# Designing a minibinder against an ABC transporter ATPase

A tryptophan lies on a strand of our target, with an arginine and a phenylalanine two places to either side. The protein is an ABC transporter ATPase from the Bacteroidota/Chlorobiota group, possibly just one domain of it. All structures and verdicts on binding here come from computation, not experiment.

Target sequence: MGRTDFNQLPDHARLWAFTSGKKLNEDQQQLVETTVGEFLDGWAAHGADLTAAAEIVHDCFLLVGVDQDLTAPSGCSIDAMTRFLRDFGSKIGVDFLDSPNCSFRVGEEITSVDRATFRKLAEEGKVDSDTTVFDLTVPTVGDLRGGKFETSADNTWYAKAFPLSQPTP

Starting binder: QSSSSIFFIRRQEREELEEIQDEFLALLVEVMEDAGFSEEEIDEMEKIAERFFKELRLRYFPQ

Predicted complex (target, then binder):
């Protein structure tokens, strides 16, 4: 059994972030935590257990991390995770793989839209370079801990991809 | 054929892929519009392309 607690993962650990696309209620979060934990207990590469953990943050992001320096995931490991997330997600009405994943704050609330919609919002000035976004592409636990997951759009790939204006002082 | 591969990629290359995704999709849409595809056909192809980029991201690891 290779599952560990998320706080035990080193900064170099590979991180994947998946959005549920919507806020998960308490029962859904409990089911996700239990079921993902069972998947991680058996998750392996080349017959060796992966040292992995998962966590739900902000009620809508599933974070999965693995210490690849102990046992590195294989392509088959990634395929297994993908199949699991697709199959499990479908049972609970959530699409962890294909939900709109441009997630950003409007006040305290988190809104998730696709790239095309986010671009339209940027063109209309409804989001800007100071908008708090969630960068689901950060590749390591160290990036997560270093504040690169939830940060202003100007600090992320959003700044190059979208026509974000500077807010007035 | 199996999609079992993983890739080691530099941070700069990973960031470049994010930067060009929307440019790639815009060009794809433009070409499909010029060729007379329906809005529904174009929307479906955009979703396929977005999935391709997502699958790629799952498989690359920082150098």
């Amino acid at each position: 059994m290779g599952r560990t607690d998320f706080n035990q993962l080193p900064d170099h650990a590979r991180l994947w972030a998946f959005t549920s696309g919507k806020k998960l209620n308490e029962d859904q979060q409990q089911l996700v935590e239990t079921t993902v934990g069972e998947f991680l207990d058996g998750w392996a590469a080349h017959g060796a257990d992966l040292t992995a953990a998962a966590e739900i943050v902000h009620d809508c992001f599933l974070l999965v991390g693995v210490d690849q320096d102990l046992t590195a995931p294989s392509g088959c490991s990634i395929d297994a995770m993908t199949r699991f997330l697709r199959d499990f997600g479908s049972k609970i009405g959530v699409d962890f793989l294909d939900s709109p994943n441009c997630s950003f704050r409007v006040g305290e609330e988190i809104t998730s839209v696709d790239r095309a919609t986010f671009r339209k919002l940027a063109e209309e000035g409804k989001v800007d370079s100071d908008t708090t976004v969630f960068d689901l592409t950060v590749p390591t636990v160290g990036d997560l801990r270093g504040g690169k997951f939830e940060t202003s759009a100007d600090n992320t790939w959003y700044a190059k991809a979208f026509p974000l204006s500077q807010p007035t002082p | 054929q199996s999609s079992s591969s993983i890739f080691f990629i530099r941070r700069q290359e990973r960031e470049e892929l994010e930067e060009i995704q929307d440019e790639f999709l815009a060009l794809l849409v433009e070409v499909m519009e010029d060729a007379g595809f329906s809005e529904e056909e174009i929307d479906e192809m955009e979703k396929i392309a977005e999935r391709f980029f997502k699958e790629l991201r799952l498989r690359y690891f920082p150098q």

The binder has 63 residues, with an N-terminal loop, two helices and a short C-terminal strand. Each candidate carries one or more swaps in the incumbent, the best binder so far, and replaces it only if predicted to bind better.

## Helix 2 and the C-terminal strand

We begin with E55→R/L58→Q. Binder E55 only grazes target T82 and R86, while L58 makes a backbone hydrogen bond to target W16 and rests against W16, F18 and I78. In this model, the pair appears to leave the binder far worse at binding, with no reliable pose. A polar glutamine probably suits that hydrophobic pocket poorly, but an arginine near target R86 could share the blame.

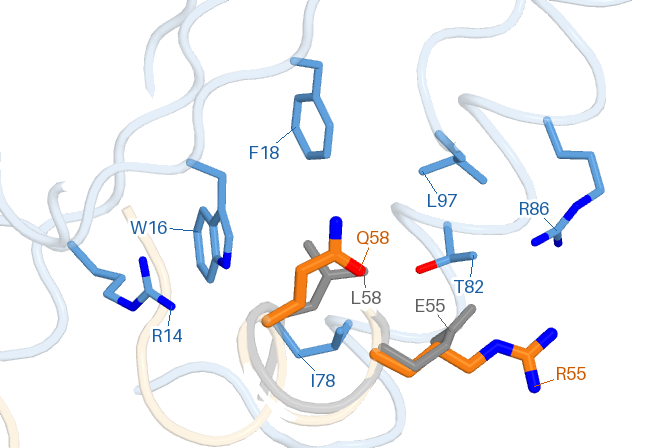
E55→R/L58→Q laid onto the earlier pose near target W16, F18, I78 and R86, with old side chains gray, new ones orange and target residues blue. Here and below, any dashes link polar atoms that lie close in one sampled model; the text follows the consensus of the predictions, so the two can differ.

Binder P62 sits against target P139. When you put P62→G into the binder, predicted affinity falls steeply, and the model cannot place the binder with confidence. Glycine gives up both the ring's contact and its restraint on the backbone, and either loss could matter.

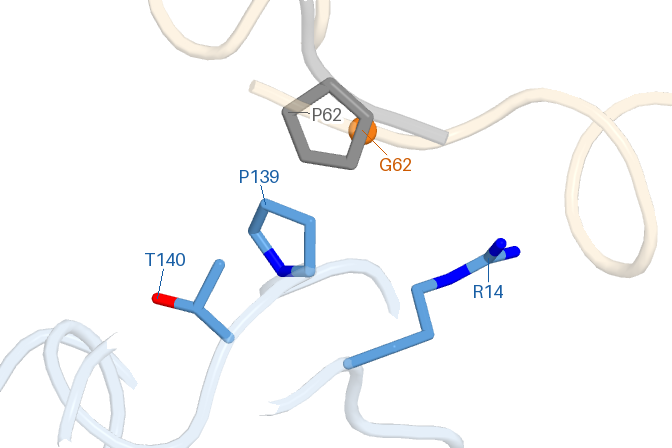
P62→G with target R14, P139 and T140.

R51→L replaces a helix 2 arginine that forms a salt bridge with target D98. Set against the incumbent, its predicted binding is far inferior. No dependable pose emerges, plausibly because leucine offers the aspartate no charged partner.

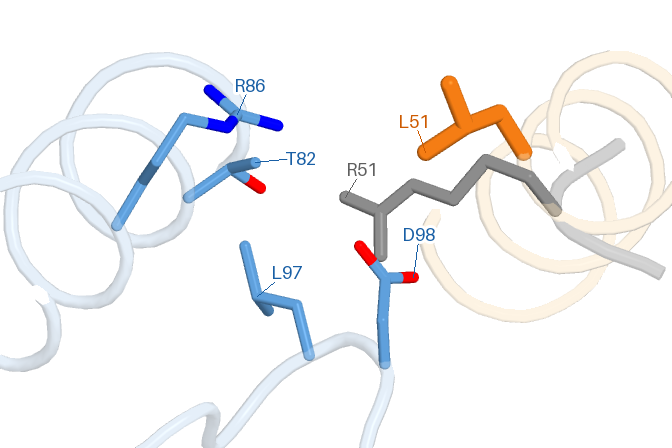
R51→L with target R86, L97 and D98.

## The N-terminal loop, helix 1 and the strand junction

S5→Y/I6→Q alters two loop residues with only faint contacts, S5 to target G75 and I6 to target P73, S74, G75 and I78. The computed call is unfavorable. Binder Q6 hydrogen-bonds to the backbone of target P73, and Y5 still only brushes G75. Elsewhere, binder F61 loses its packing on target W16, and binder E55 comes near the like charge of target D79. These changes may outweigh the new bond, though neither swap can be singled out.

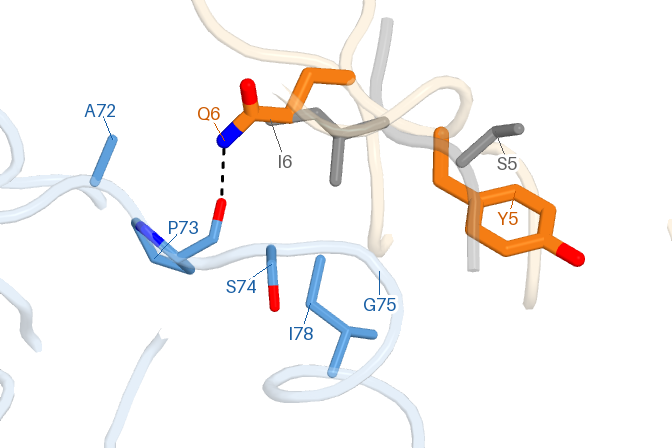
S5→Y/I6→Q with target P73, S74, G75 and I78.

R11→M removes a positive charge on helix 1 that lies close to another, target K148. The predicted effect on binding is detrimental. Methionine finds no lasting contact. Relieving a repulsion would normally help, so the contacts do not explain this result.

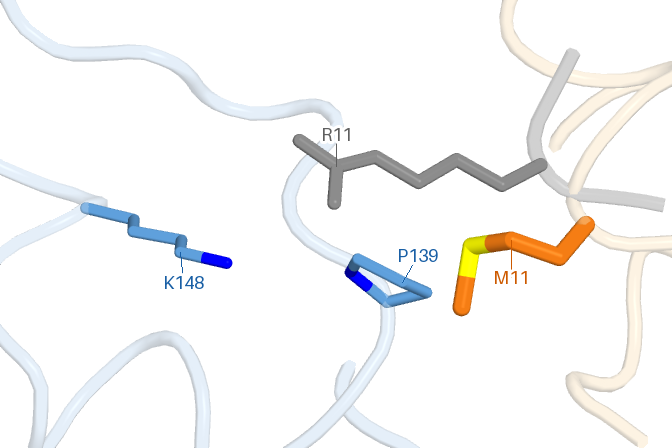
R11→M with target P139 and K148.

L58→F puts an aromatic ring in place of the leucine nestled against target W16, F18 and I78. Relative to the incumbent, it makes a much poorer binder in the model, with no trustworthy pose. Phenylalanine is hydrophobic too, so the pocket seems to select for size and shape.

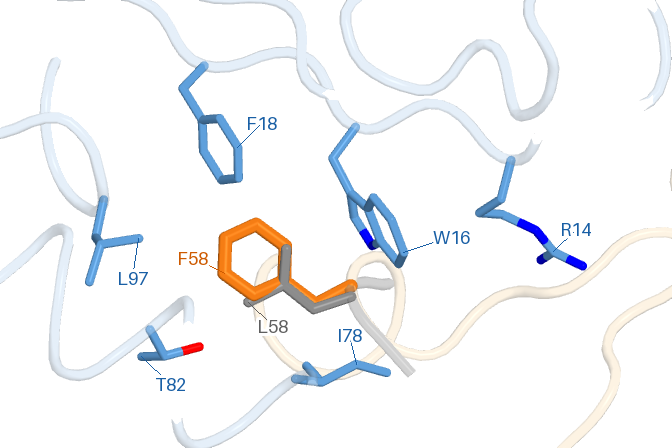
L58→F with target W16, F18 and I78.

R11→L returns to the arginine near target K148. In this model, the swap appears to leave the binder worse at binding. Leucine makes no stable contact, although binder R14 gains a salt bridge with target D135 and packs against T137. Both hydrophobic replacements fall short, suggesting that arginine contributes something these contacts miss.

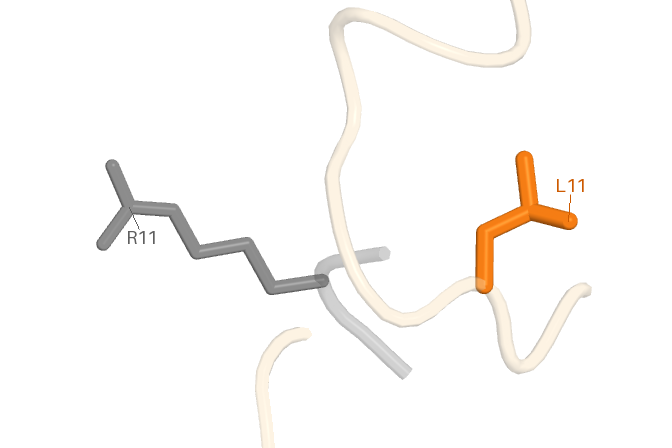
R11→L, with the old binder laid onto the new pose and no target residue close enough to draw.

Binder R59, at the end of helix 2, leans on target I78 and forms a salt bridge with D79. When you put R59→E into the binder, expected affinity drops sharply, and the pose becomes uncertain. The reversal probably turns attraction to D79 into repulsion.

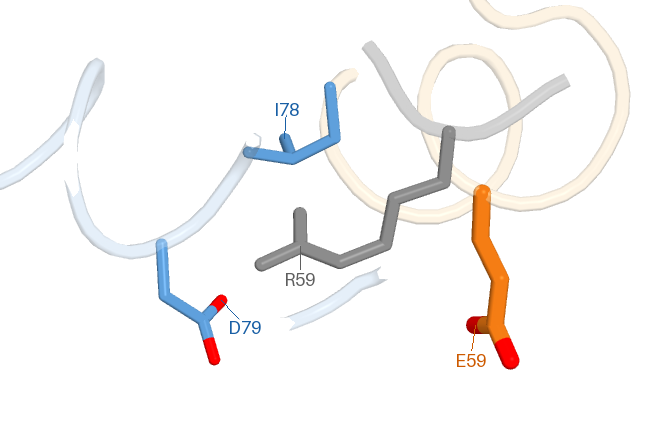
R59→E laid onto the earlier pose, with target I78 and D79.

F61→H changes the strand residue whose ring lies against target R14, W16 and P73. Its modelled binding is inferior to the incumbent's. Histidine instead packs against target Q68 and hydrogen-bonds to it, while binder Y60 gains contact with target P139, and binder P62 with target R14 and T140. These gains apparently cannot replace a large nonpolar ring beside W16.

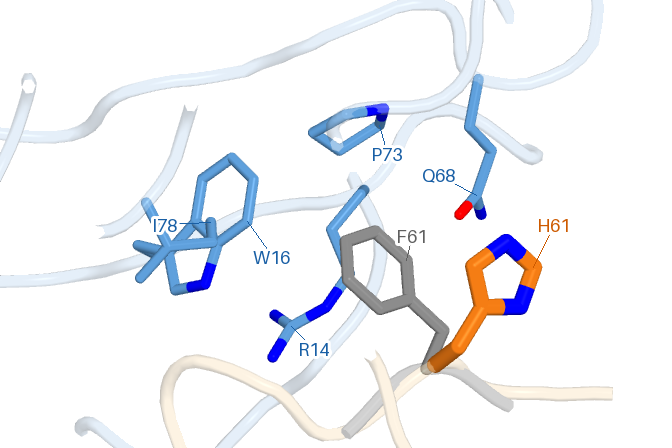
F61→H with target R14, W16, Q68 and P73.

## Around the target's R115 and R14

E18→Q neutralizes a helix 1 glutamate that pairs with target R115 and rests on W157. The computed call is favorable, and this candidate becomes the incumbent. Glutamine keeps the W157 contact without the salt bridge. Binder L25 and E46 now pack against target R115, and binder E39 pairs with target K120, while binder Q21 loses R115 and E19 loses its packing on target K160. The benefit may come from this rearrangement of the helices.

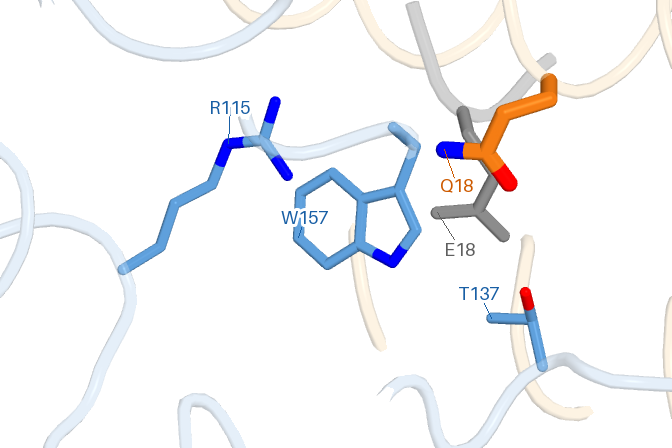
E18→Q with target R115, T137 and W157.

E39→V/R57→Y changes two helix 2 residues. E39 holds that salt bridge to target K120, while R57 makes a backbone hydrogen bond to target R14 and touches T137. The predicted effect is detrimental. Tyrosine keeps both contacts, adds packing on target W16, and hydrogen-bonds to the backbone of target L15, L136 and V138. Valine holds nothing, however, and binder E46 and K47 lose their salt bridge to target R115 and packing on D114, respectively. Those losses may dominate, but the swaps cannot be judged separately.

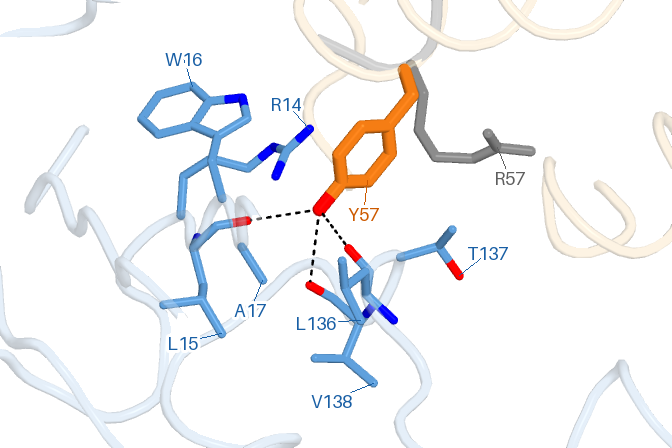
R57→Y with target R14, L15, W16, L136, T137 and V138.

F61→V shrinks a ring that, in the current incumbent, touches target R14, W16, Q68, P73 and I78. The model rates it a poorer binder. Valine reaches only Q68, so being nonpolar seems insufficient without the bulk to span this patch.

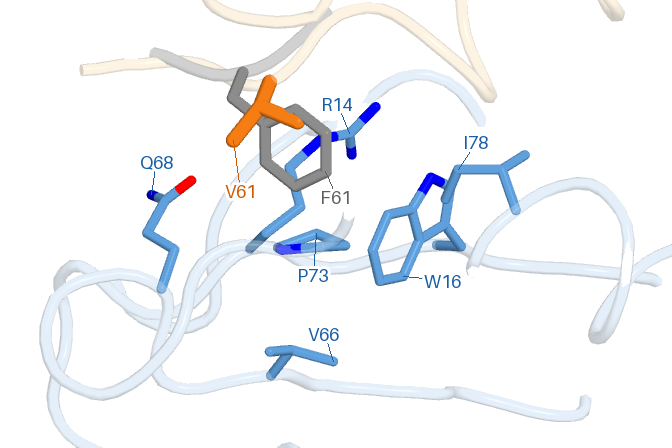
F61→V with target R14, W16, Q68, P73 and I78.

K47→Y/F61→N replaces the same ring along with a helix 2 lysine that packs and forms a salt bridge with target D114. In this model, the pair appears to leave the binder much worse at binding. The pose shifts, with tyrosine hydrogen-bonding to target D98 and asparagine just skimming target R14 and Q68. Binder E46 also loses target R115. Losing the ring fits the earlier results at position 61, though the lysine may matter too.

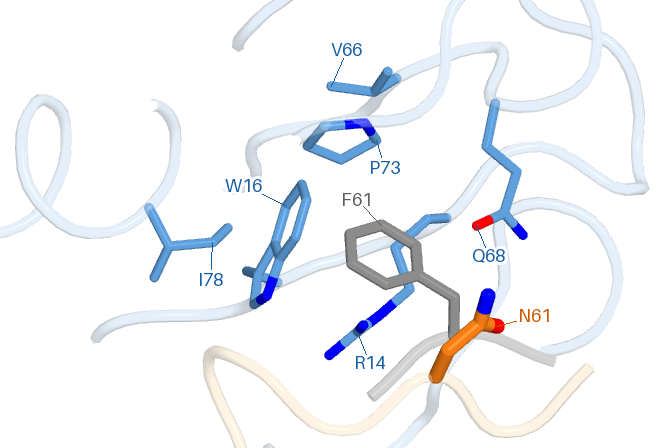
F61→N with target R14, W16, Q68, P73 and I78.

Binder R57 bonds through its backbone to target R14 and lies against T137. When you put R57→Q into the binder, predicted affinity rises, giving us a new incumbent that also retains Q18. The backbone bond survives, the T137 contact goes, and no new contact explains the gain. Shedding a positive charge near target R14 and R115 may help. Tyrosine also shed it, but a second swap clouded that test.

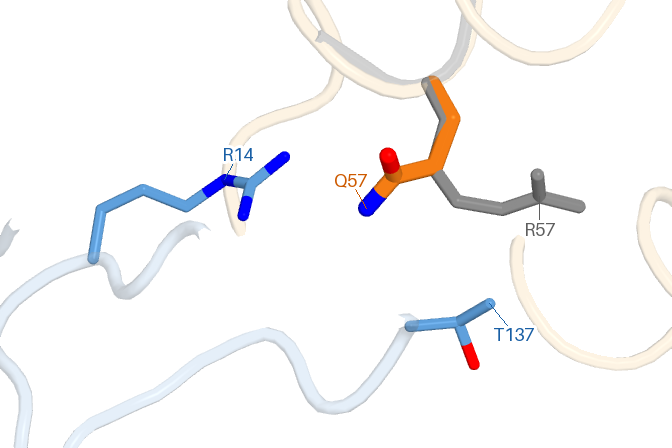
R57→Q with target R14 and T137.

V29→W/Y60→W introduces two tryptophans. V29, on helix 1, scarcely meets target R119, and Y60, on the strand, makes a backbone hydrogen bond to target R14. Against the incumbent, computed binding is far inferior. Binder W29 remains marginal, while W60 keeps the bond and adds contact with target P139. Binder E46 loses target R115, and binder K47 its packing on target D114. The added bulk may displace helix 2, though we cannot say which ring is responsible.

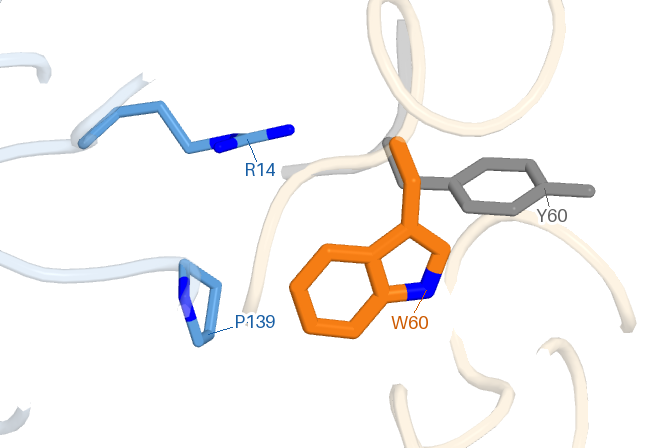
Y60→W with target R14 and P139.

## The W157 patch and the flanks of the interface

Q21→E/D22→I changes neighbors on helix 1. Q21 has no persistent target contact, and D22 forms a salt bridge with target R115. The modelled call is favorable, and both swaps join the incumbent. Isoleucine settles against target W157, K160 and A161, while binder E21 remains unengaged. Binder R14 and Q18 gain hydrogen bonds to target T137, and binder K54 gains one to the backbone of target L97. The new hydrophobic packing is an appealing explanation, but neither swap is tested alone.

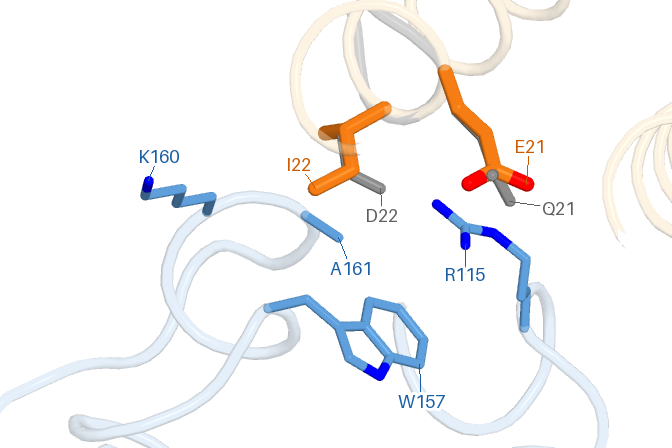
Q21→E/D22→I with target R115, W157, K160 and A161.

I6→F enlarges the loop residue now resting on target S74. The predicted effect is strongly detrimental. The ring touches both S74 and G75, but binder K54 loses its bond to target L97, and binder F61 loses target Q68. As with the earlier candidate carrying glutamine here, a local gain seems to unsettle contacts elsewhere.

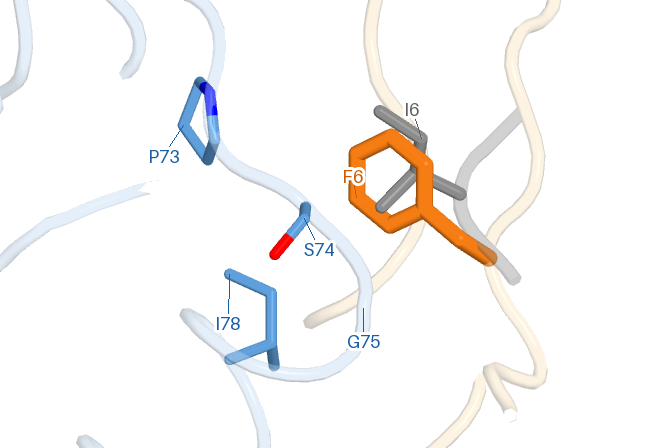
I6→F with target P73, S74, G75 and I78.

R51→K replaces the arginine that packs against target L97 and D98, pairs with D98 and lies near the like-charged R86. It makes an equivalent binder in the model, so the incumbent stays. Lysine keeps its packing and salt bridge with D98 but leaves L97 and R86. Together with the leucine result, this suggests that positive charge is what counts.

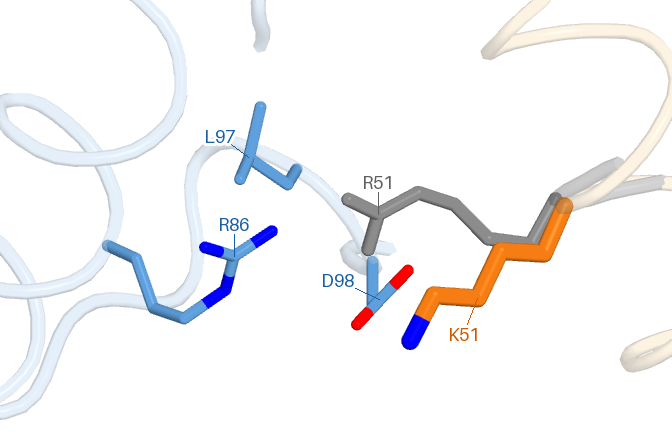
R51→K with target R86, L97 and D98.

D43→E lengthens a helix 2 residue that is hardly in contact with target A116. In this model, it appears to leave the binder no better or worse at binding, and it is not kept. Glutamate packs against A116 and forms a salt bridge with target K120, while binder S4 loses a hydrogen bond to target D79. The gain and loss may cancel.

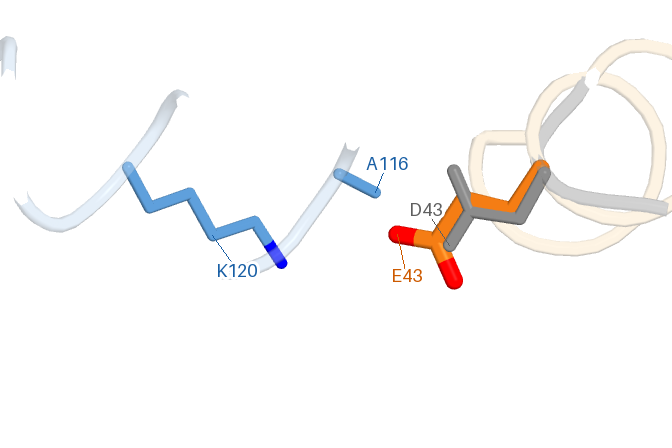
D43→E with target A116 and K120.

## What the site asks of a binder

The best design carries E18→Q/Q21→E/D22→I/R57→Q. It has a confidently modelled interface and is predicted to bind far better than the starting binder.

Final binder: QSSSSIFFIRRQEREELQEIEIEFLALLVEVMEDAGFSEEEIDEMEKIAERFFKELQLRYFPQ

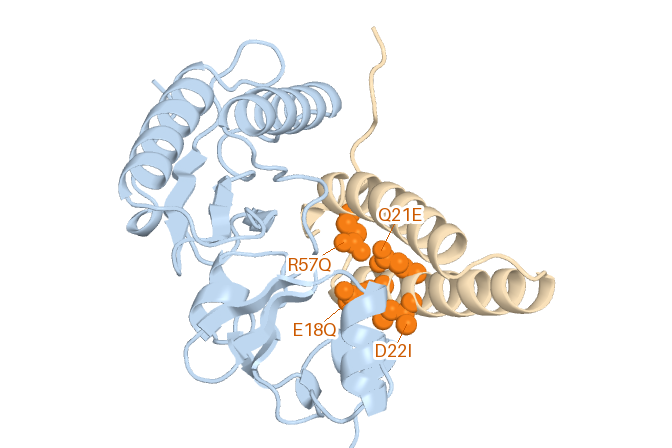
The whole final complex, with the target pale blue, the binder pale orange and side chains that differ from the start as orange spheres.

Around target W16, the predictions favor a closely fitted nonpolar surface, with leucine at binder position 58 and phenylalanine at 61. Backbone hydrogen bonds from binder positions 57, 58 and 60 hold target R14 and W16. Glutamine suits position 57, and proline is preferred to glycine at 62.

They also favor positive side chains facing the target's aspartates: arginine or lysine at 51 for D98, and arginine at 59 for D79. Arginine at 11 is worth keeping as well, and in the final model it reaches target D143.

Near target W157, the favored arrangement is neutral glutamine at 18 and, on the evidence of a paired swap, isoleucine at 22. Target R115 then takes its salt bridges from binder E46 and E50 on helix 2.

The predictions argue against a ring at 6 or 58, smaller or more polar residues at 61, methionine or leucine at 11, and loss of the positive charge at 51 or 59. Above all, they discourage adding a local contact at the expense of those already holding the strand and helix 2 in place.